Fitting a nanobody to a bacterial DUF222 domain-containing protein

The site on this bacterial DUF222 domain-containing protein was largely helical, with greasy side chains lying among charged ones. A nanobody had to cover the nonpolar surface without stripping water from charges it could not pair. All structures and binding effects here were computed, and none was measured.

Target sequence: MARSVERMIGYGKLLADLAESGCPVCRGSVGAAARYLESLLWENVNDAEVREGLRRDHGFCREHSLALLQVAAARSEALGVAILYEDLLDHIEQEIVTVGASSRRRPSRSWLNMRSGPSCRACTVADDVAVNYLRIIATSEPDTDLDRHLGGAALCFPHFSRGLEIRGLDHERLEAVYLRGSVSIRAELRRLIDHADYRRADEPLGNEKDAWARAVHLVVGSPVYGAVAESGS

Starting nanobody: EVQLVESGGGLVQPGGSLRLSCAASGFTFSNYDMSWVRQAPGKGLEWVSYINDKGDVANYADSVKGRFTISRDNSKNTLYLQMNSLRAEDTASYYCARIHLVLPEIDVWGQGTLVTVSS

The two are predicted to dock like this:
């Protein structure tokens, strides 16, 4: 019973992310990571489990660290970052001193391997949403309402590939969804190229005018909140 | 403390209309997707409707499409459900539900408001 409600909520969230162009899985996962970082800065900077996780991971991966700066700048929330990173920097400094003292002649392998652990917490949040969406997409059937919404979207190659790693999903269905979007975008690119060359220069462009950017995102996925825009403060 | 408080339920004749409200407090309402869930007497939970954080995308269960409209006013921290063309099978307790920021699950429930559709 609760799983039935959760399934319909997941479907609703996916439909919301299908309302715009591009990969709905990227939109959902990037959005979830951004909301997680927002909630962290606003509500959870003093949470012991959050801090212990950040100490273990040495913060977030590069991309989610840059997203954290964007989130903080957008909300004028420098204090949250300061609180988290004061603790984190102190922890890293203590690790360096401890490792240095015990490994003065030869650094231990445990220190050198500290970053080899799991992905950052924001990556995990993004992946949890991605997996949920991929399960829903893999259960879609042709000519249903969901399938029609998927027809206007483009599952990106990285999330298609992620879906192939999940046991029990209908990989052929995921392949069909990816290929449909890929073929459509490639046709739009052909029309854009032809329009630029001469033979159709007087015909108006439709959706093809941004196909070049959509094709790049199809191959690599959407950026994680983008690069930090400001030059320092 | 996080709270959701429903109101607007009551007795209504078949074909009638009701508007449910849900007042949210203790959290940043505009950050959360929201849902209505109902439970008919002696029955399990049934998802009714979903609305995203901005309020520009909404979905409905097939049983209520065309008759119910979900909406939100983020400036008033309030979620709404407009119920038209009510039927006896719409009789249920209606719950306002906050959806988790990350997972497709409900993390906060209201106490519910009873809607009875009876001639």
């Amino acid at each position: 019973m609760a799983r039935s409600v959760e399934r319909m909520i997941g479907y609703g969230k996916l439909l919301a992310d299908l309302a715009e162009s591009g990969c709905p899985v990227c939109r959902g996962s990037v959005g979830a990571a951004a909301r997680y970082l927002e909630s962290l800065l606003w509500e959870n900077v003093n949470d012991a489990e959050v801090r212990e996780g950040l100490r273990r991971d040495h913060g977030f991966c590069r991309e989610h660290s840059l997203a954290l700066l964007q989130v903080a700048a957008a909300r004028s929330e420098a204090l949250g970052v300061a609180i988290l990173y004061e603790d984190l920097l102190d922890h890293i400094e203590q690790e360096i001193v401890t490792v240095g003292a015990s490994s003065r002649r030869r650094p231990s392998r445990s220190w050198l391997n500290m970053r080899s652990g799991p992905s950052c917490r924001a990556c995990t949040v993004a992946d949890d949403v991605a997996v949920n969406y991929l399960r829903i997409i893999a259960t879609s059937e042709p000519d249903t309402d969901l399938d029609r919404h998927l027809g206007g979207a483009a599952l990106c190659f990285p999330h298609f590939s992620r879906g192939l790693e999940i046991r029990g999903l209908d990989h052929e269905r995921l392949e069909a969804v990816y290929l449909r979007g890929s073929v459509s975008i490639r046709a739009e690119l052909r029309r854009l190229i032809d329009h630029a060359d001469y033979r159709r220069a007087d015909e108006p462009l439709g959706n093809e005018k941004d196909a070049w950017a959509r094709a790049v995102h199809l191959v690599v996925g959407s950026p994680v909140y983008g690069a930090v825009a400001e030059s320092g403060s | 403390e996080v709270q959701l408080v429903e109101s607007g339920g009551g007795l209504v004749q078949p074909g009638g209309s009701l508007r449910l409200s849900c007042a949210a407090s203790g959290f940043t309402f505009s950050n959360y997707d929201m849902s209505w869930v109902r439970q008919a007497p002696g029955k399990g939970l049934e998802w009714v409707s979903y609305i995203n954080d901005k309020g520009d995308v909404a979905n409905y269960a097939d049983s209520v499409k065309g008759r119910f409209t979900i909406s939100r006013d983020n400036s008033k921290n309030t979620l709404y459900l407009q119920m038209n063309s009510l039927r006896a099978e719409d009789t249920a307790s209606y719950y306002c539900a906050r959806i988790h920021l990350v997972l497709p699950e409900i993390d906060v429930w209201g106490q519910g408001t009873l809607v009875t559709v009876s001639s």

Numbering is sequential along each chain and follows no antibody scheme. Each round mutated the incumbent, the best nanobody so far.

Round 1 made p.Leu101Met/p.Glu105Leu/p.Ile106Thr in CDR3, where the old residues touched target Arg35, Glu6 and Ile9, respectively. This was a large predicted loss for binding. No reliable complex emerged, so the contacts could not single out a culprit.

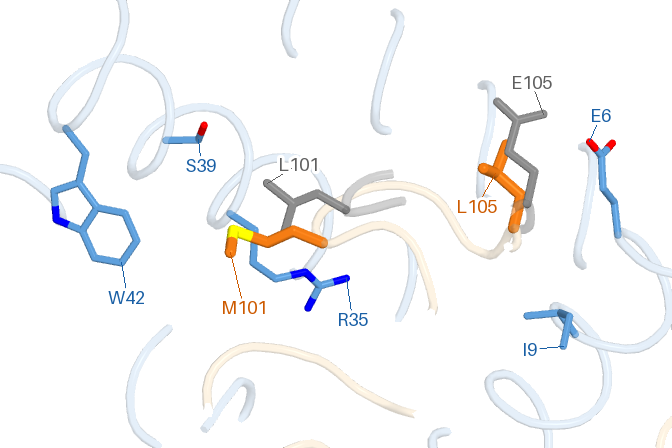
Mutations p.Leu101Met/p.Glu105Leu, with old side chains gray, new ones orange, and target Glu6, Ile9 and Arg35 blue. Only one of the repeated predictions is pictured each time, with dashes for its possible hydrogen bonds; the text follows the consensus of the predictions, so the two can differ.

Round 2 tried p.Glu105Thr, replacing an acid that lay against the similarly charged target Glu6. Modelled binding was preserved, and the starting design stayed. Threonine still touched Glu6, while binder Pro104 lost target Asn132. Relieving the repulsion apparently bought little by itself.

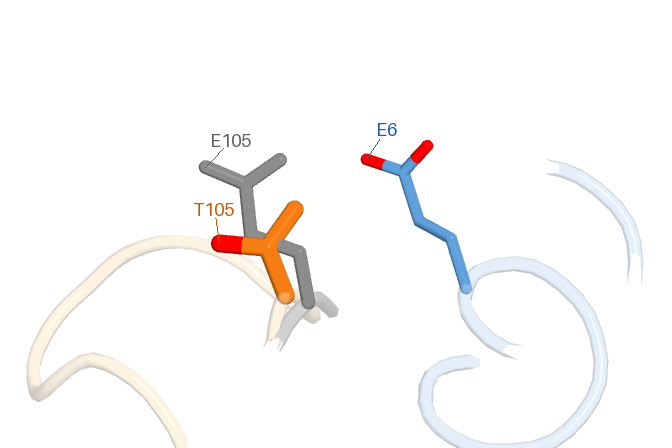
Mutation p.Glu105Thr beside target Glu6.

Round 3 combined p.Tyr50Phe/p.Leu101Gln/p.Glu105Thr. Tyr50 in CDR2 had covered target Gly12 and Lys13, and the other two had met Arg35 and Glu6. With these mutations the nanobody was predicted to bind better, and it became the incumbent. All three positions kept their partners, and new backbone hydrogen bonds linked binder Gln101 to target Arg35 and binder His100 to target Lys13. Framework Trp47 gained target Val5, while binder Pro104 again lost Asn132. A better-seated CDR3 may have been the reason, though no single mutation could take the credit.

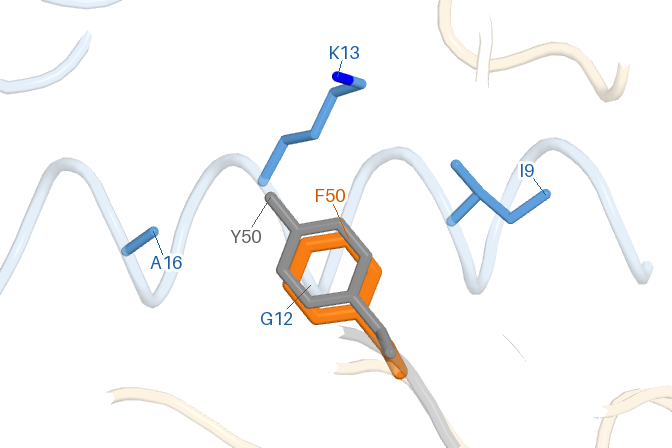
Mutation p.Tyr50Phe with target Ile9, Gly12, Lys13 and Ala16.

Round 4 introduced p.Asp33Asn/p.Phe50Pro. Asp33 in CDR1 had formed a salt bridge with target Lys13, and Phe50 had rested on Gly12 and Lys13. The pair greatly weakened predicted affinity, leaving no credible binding mode. Losing the charge, losing the ring or putting proline into a strand could each have contributed.

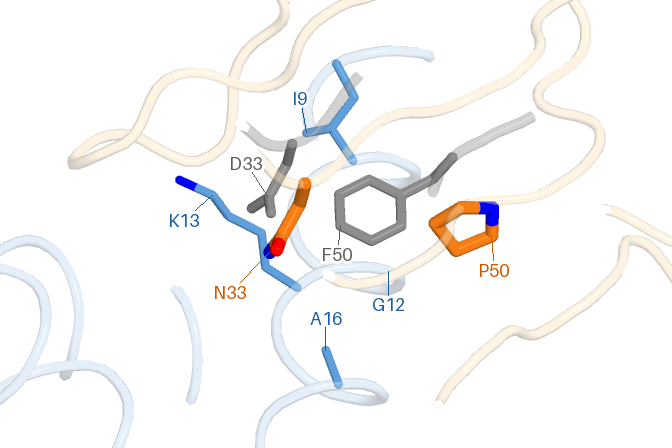
Mutations p.Asp33Asn/p.Phe50Pro near target Gly12 and Lys13.

Round 5 made p.Phe50His/p.Gln101Tyr/p.Pro104Thr, changing the ring over target Gly12 and Lys13 and the CDR3 residues against target Arg35 and Ile9. It was a heavy loss for computed binding. The nanobody could not be placed with confidence, perhaps because of a more polar ring or a looser loop without proline.

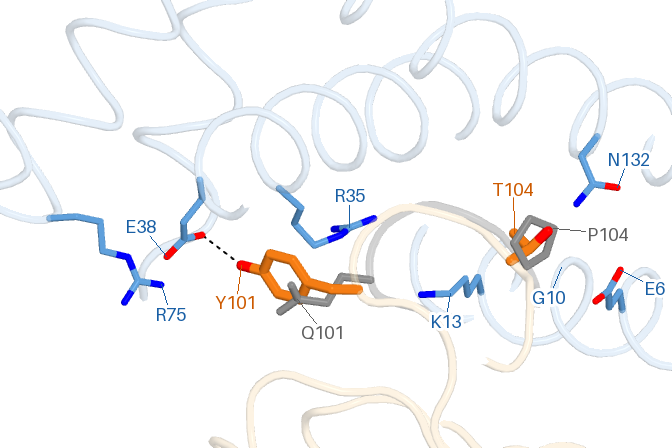
Mutations p.Gln101Tyr/p.Pro104Thr with target Gly10, Lys13, Arg35 and Glu38.

Round 6 tested p.Gln101Glu, where glutamine had leaned on target Arg35. Predicted binding was maintained, and glutamine stayed. Glutamate kept the backbone hydrogen bond but lost the packing and formed no salt bridge, suggesting that an opposite charge nearby was not enough.

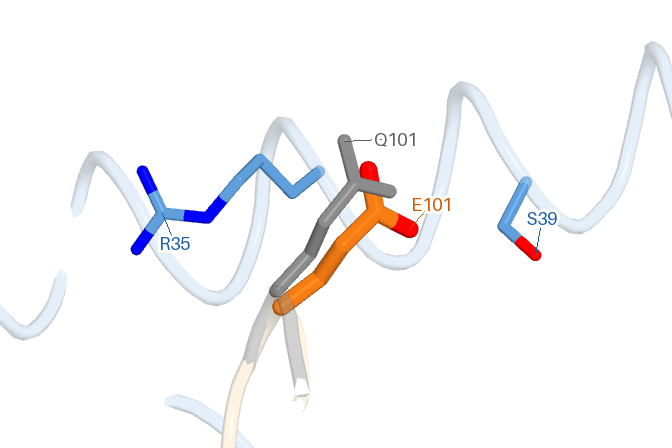
Mutation p.Gln101Glu beside target Arg35 and Ser39.

Round 7 made p.Leu103Trp at a CDR3 leucine that only grazed target Lys13. With tryptophan the nanobody was expected to bind better, and the mutation was carried forward. The indole lay against target Val125 and Asp128, probably covering surface that leucine could not reach.

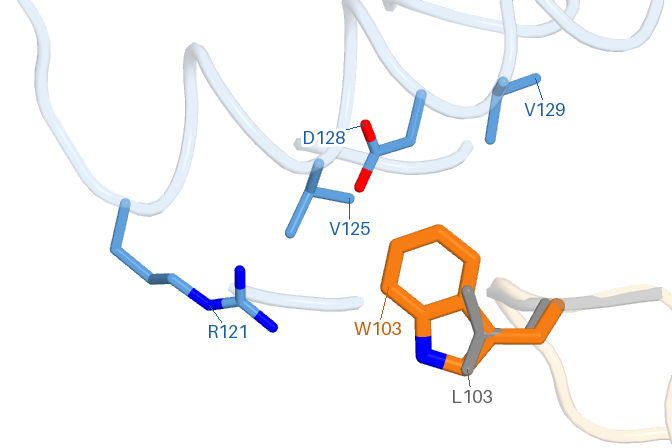
Mutation p.Leu103Trp with target Arg121, Val125, Asp128 and Val129.

Round 8 tried p.Phe50Leu/p.Lys54Asp/p.Val102Gly. Phe50 had covered target Gly12 and Lys13, Lys54 in CDR2 had paired with target Glu20, and Val102 in CDR3 had touched target Ala32 and Tyr36. The set sharply weakened modelled affinity and gave no dependable complex. Plausibly, aspartate repelled Glu20 and glycine gave up packing, but these effects were not separated.

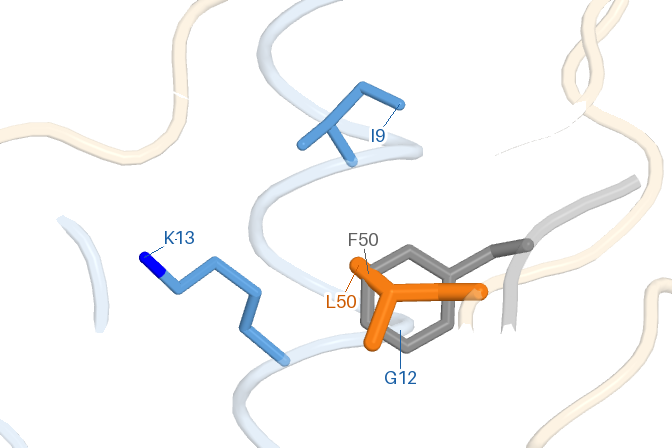
Mutation p.Phe50Leu with target Ile9, Gly12 and Lys13.

Round 9 made p.Phe50Leu/p.Gln101Arg, at the contacts with target Gly12, Lys13 and Arg35. It was binding-neutral in the prediction, and the incumbent stood. Leucine kept the ring's partners and added target Ile9. Arginine gained a salt bridge to target Glu38 and a hydrogen bond to Ser39, but approached target Arg75, a possible offsetting repulsion. Leucine alone therefore seemed an unlikely cause of the previous collapse.

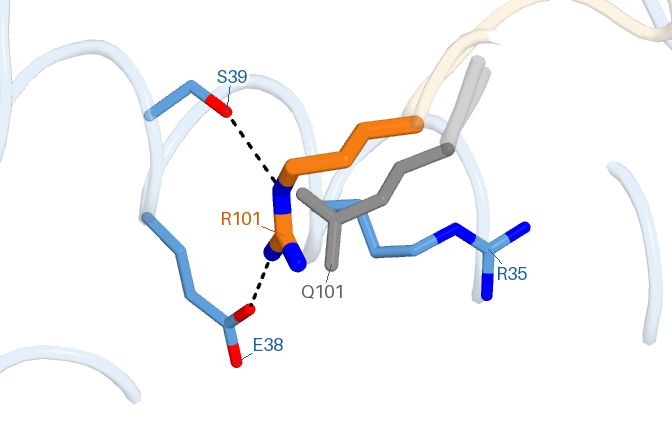
Mutation p.Gln101Arg with target Arg35, Glu38 and Ser39.

Round 10 introduced p.Asn52Gly in CDR2, where asparagine had rested on target Ala16. Computed binding was diminished, and asparagine stayed. Glycine made no lasting contact and may have loosened the loop, although binder Pro104 picked up target Gly10.

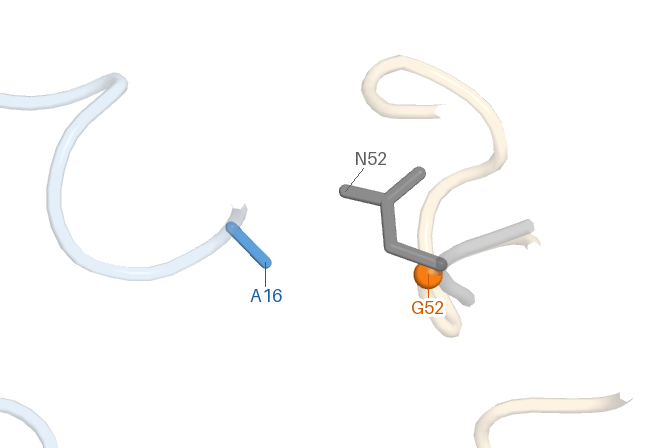
Mutation p.Asn52Gly beside target Ala16.

Round 11 tested p.Val102Ile at the valine against target Ala32 and Tyr36. So mutated, the nanobody was predicted to bind better and became the incumbent. Isoleucine kept both partners and added target Arg35 and Val125, while binder Pro104 gained target Gly10. The extra carbon probably filled space between the helices.

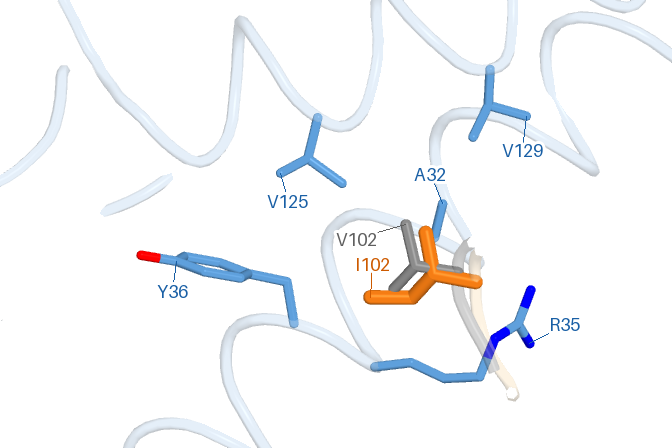
Mutation p.Val102Ile among target Ala32, Arg35, Tyr36 and Val125.

Round 12 combined p.Asn59Ile/p.Gln101Arg. Asn59 in CDR2 had touched target Tyr11 and Leu15, and Gln101 had held target Arg35. The pair improved predicted affinity, and both were kept. Isoleucine settled on target Met8, Tyr11 and Gly12, and binder Phe50 gained target Ile9. Arginine paired with target Glu38, though it lay near the positive Arg35 and lost the backbone hydrogen bond. Since arginine had been part of a neutral pair earlier, the greasier position 59 was a tempting explanation, but it was never tested alone.

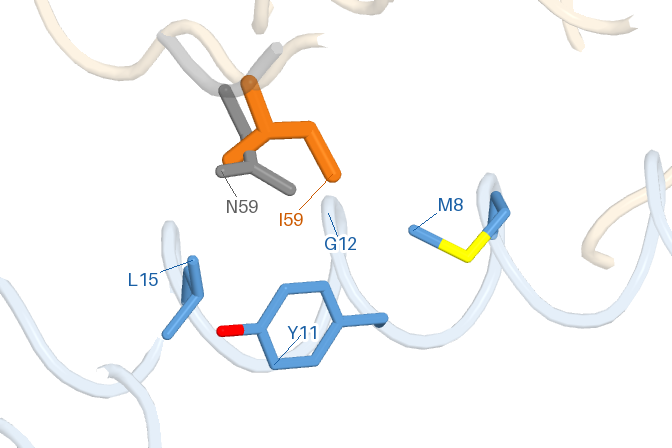
Mutation p.Asn59Ile with target Met8, Tyr11, Gly12 and Leu15.

Round 13 made p.Val57Trp at a CDR2 valine lying on target Leu15 and Ala16. It was a loss for modelled binding and was dropped. Tryptophan traded Leu15 for target His149, while binder Asn52 and Ile102 lost target Ala16 and Ala32, respectively. The bulky ring probably disturbed the surrounding fit.

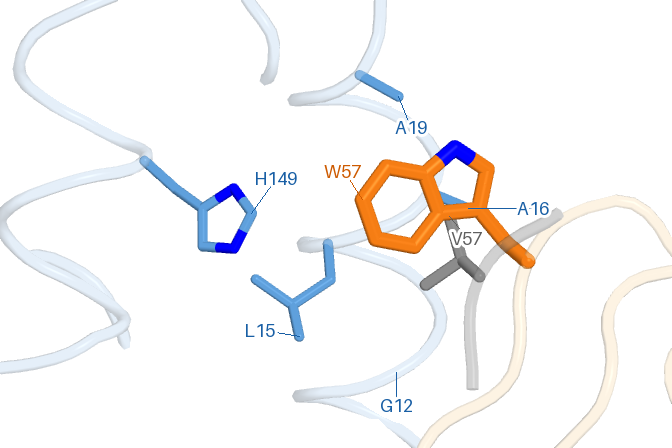
Mutation p.Val57Trp with target Leu15, Ala16 and His149.

Round 14 tried p.Val57Leu/p.Ile102Trp/p.Ile106Thr. On the target, Val57 had met Leu15 and Ala16, Ile102 the patch around Tyr36, and Ile106 Met1 and Ile9. Predicted binding was preserved, and the incumbent remained. The nanobody shifted, with Trp102 adding target Ser39, Leu57 losing Leu15, and Thr106 only brushing the surface. Binder Asp33 gained a salt bridge to target Arg35 as binder Phe50 lost Ile9 and Gly12, so gains and losses seemed to cancel.

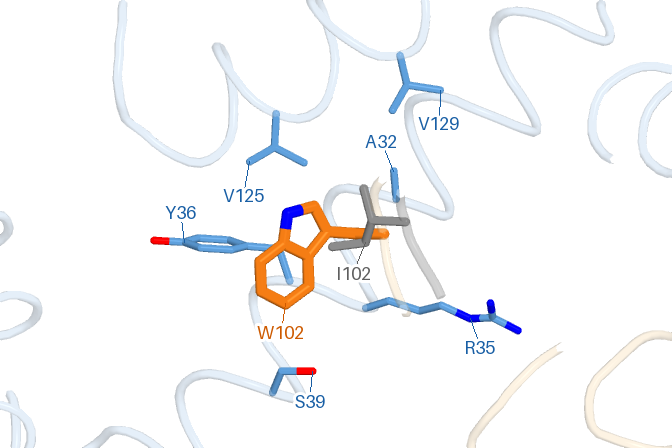
Mutation p.Ile102Trp with target Ala32, Arg35, Tyr36, Ser39 and Val125.

Round 15 introduced p.Ile59Leu at the contact with target Met8, Tyr11 and Gly12. With leucine the nanobody was expected to bind about equally well, and isoleucine stayed. Leucine touched target Tyr11 and Leu15, as asparagine had, hinting that nonpolar character mattered more than the exact partners.

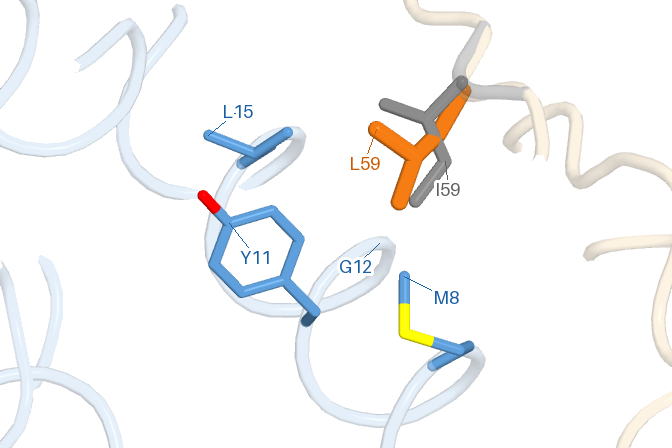
Mutation p.Ile59Leu with target Met8, Tyr11, Gly12 and Leu15.

Round 16 tested p.Val57Leu alone, over target Leu15 and Ala16. It left computed affinity essentially as it was and was not kept. Leucine held both partners while binder Asn52 lost Ala16, so the extra carbon appeared merely tolerated.

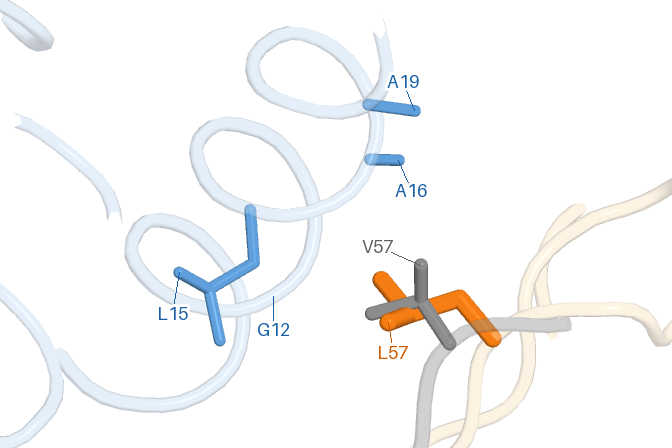
Mutation p.Val57Leu with target Leu15, Ala16 and Ala19.

The best design came from round 12 and carried p.Tyr50Phe/p.Asn59Ile/p.Leu101Arg/p.Val102Ile/p.Leu103Trp/p.Glu105Thr. It was predicted to bind far better than the start, with a confidently modelled interface.

Final nanobody: EVQLVESGGGLVQPGGSLRLSCAASGFTFSNYDMSWVRQAPGKGLEWVSFINDKGDVAIYADSVKGRFTISRDNSKNTLYLQMNSLRAEDTASYYCARIHRIWPTIDVWGQGTLVTVSS

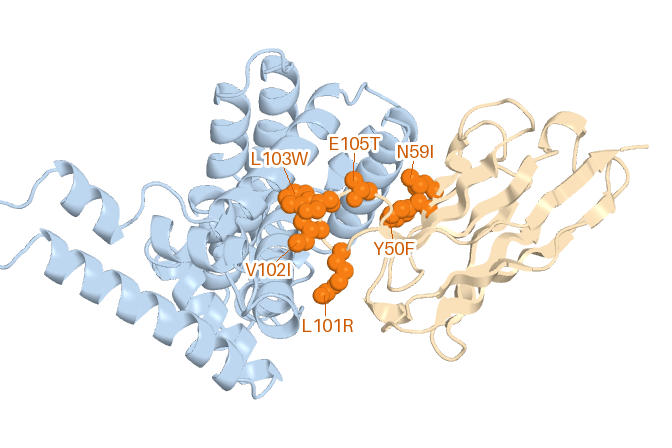
The final complex, with the target pale blue, the nanobody pale orange, and side chains differing from the start as orange spheres.

The predictions favored nonpolar cover along the target's first helix, from Val5 to Ala16. The binder supplied it through Trp47, Phe50, Ile99, Pro104 and Ile106, with valine or leucine at 57 and isoleucine or leucine at 59. In CDR3, the individually supported gains were isoleucine at 102, against target Ala32, Tyr36 and Val125, and tryptophan at 103, over target Val125, Asp128 and Val129. Around this packing, the favored design kept an acid at 33 for target Lys13, a base at 54 for target Glu20, and asparagine at 52 against target Ala16. Binder positions 101 and 105 accepted either charged or neutral polar residues. The predictions argued against glycine at 52 and tryptophan at 57 and, less surely because the mutations came in groups, against breaking those salt bridges, putting proline or histidine at 50, stripping position 102 to glycine, or replacing Pro104.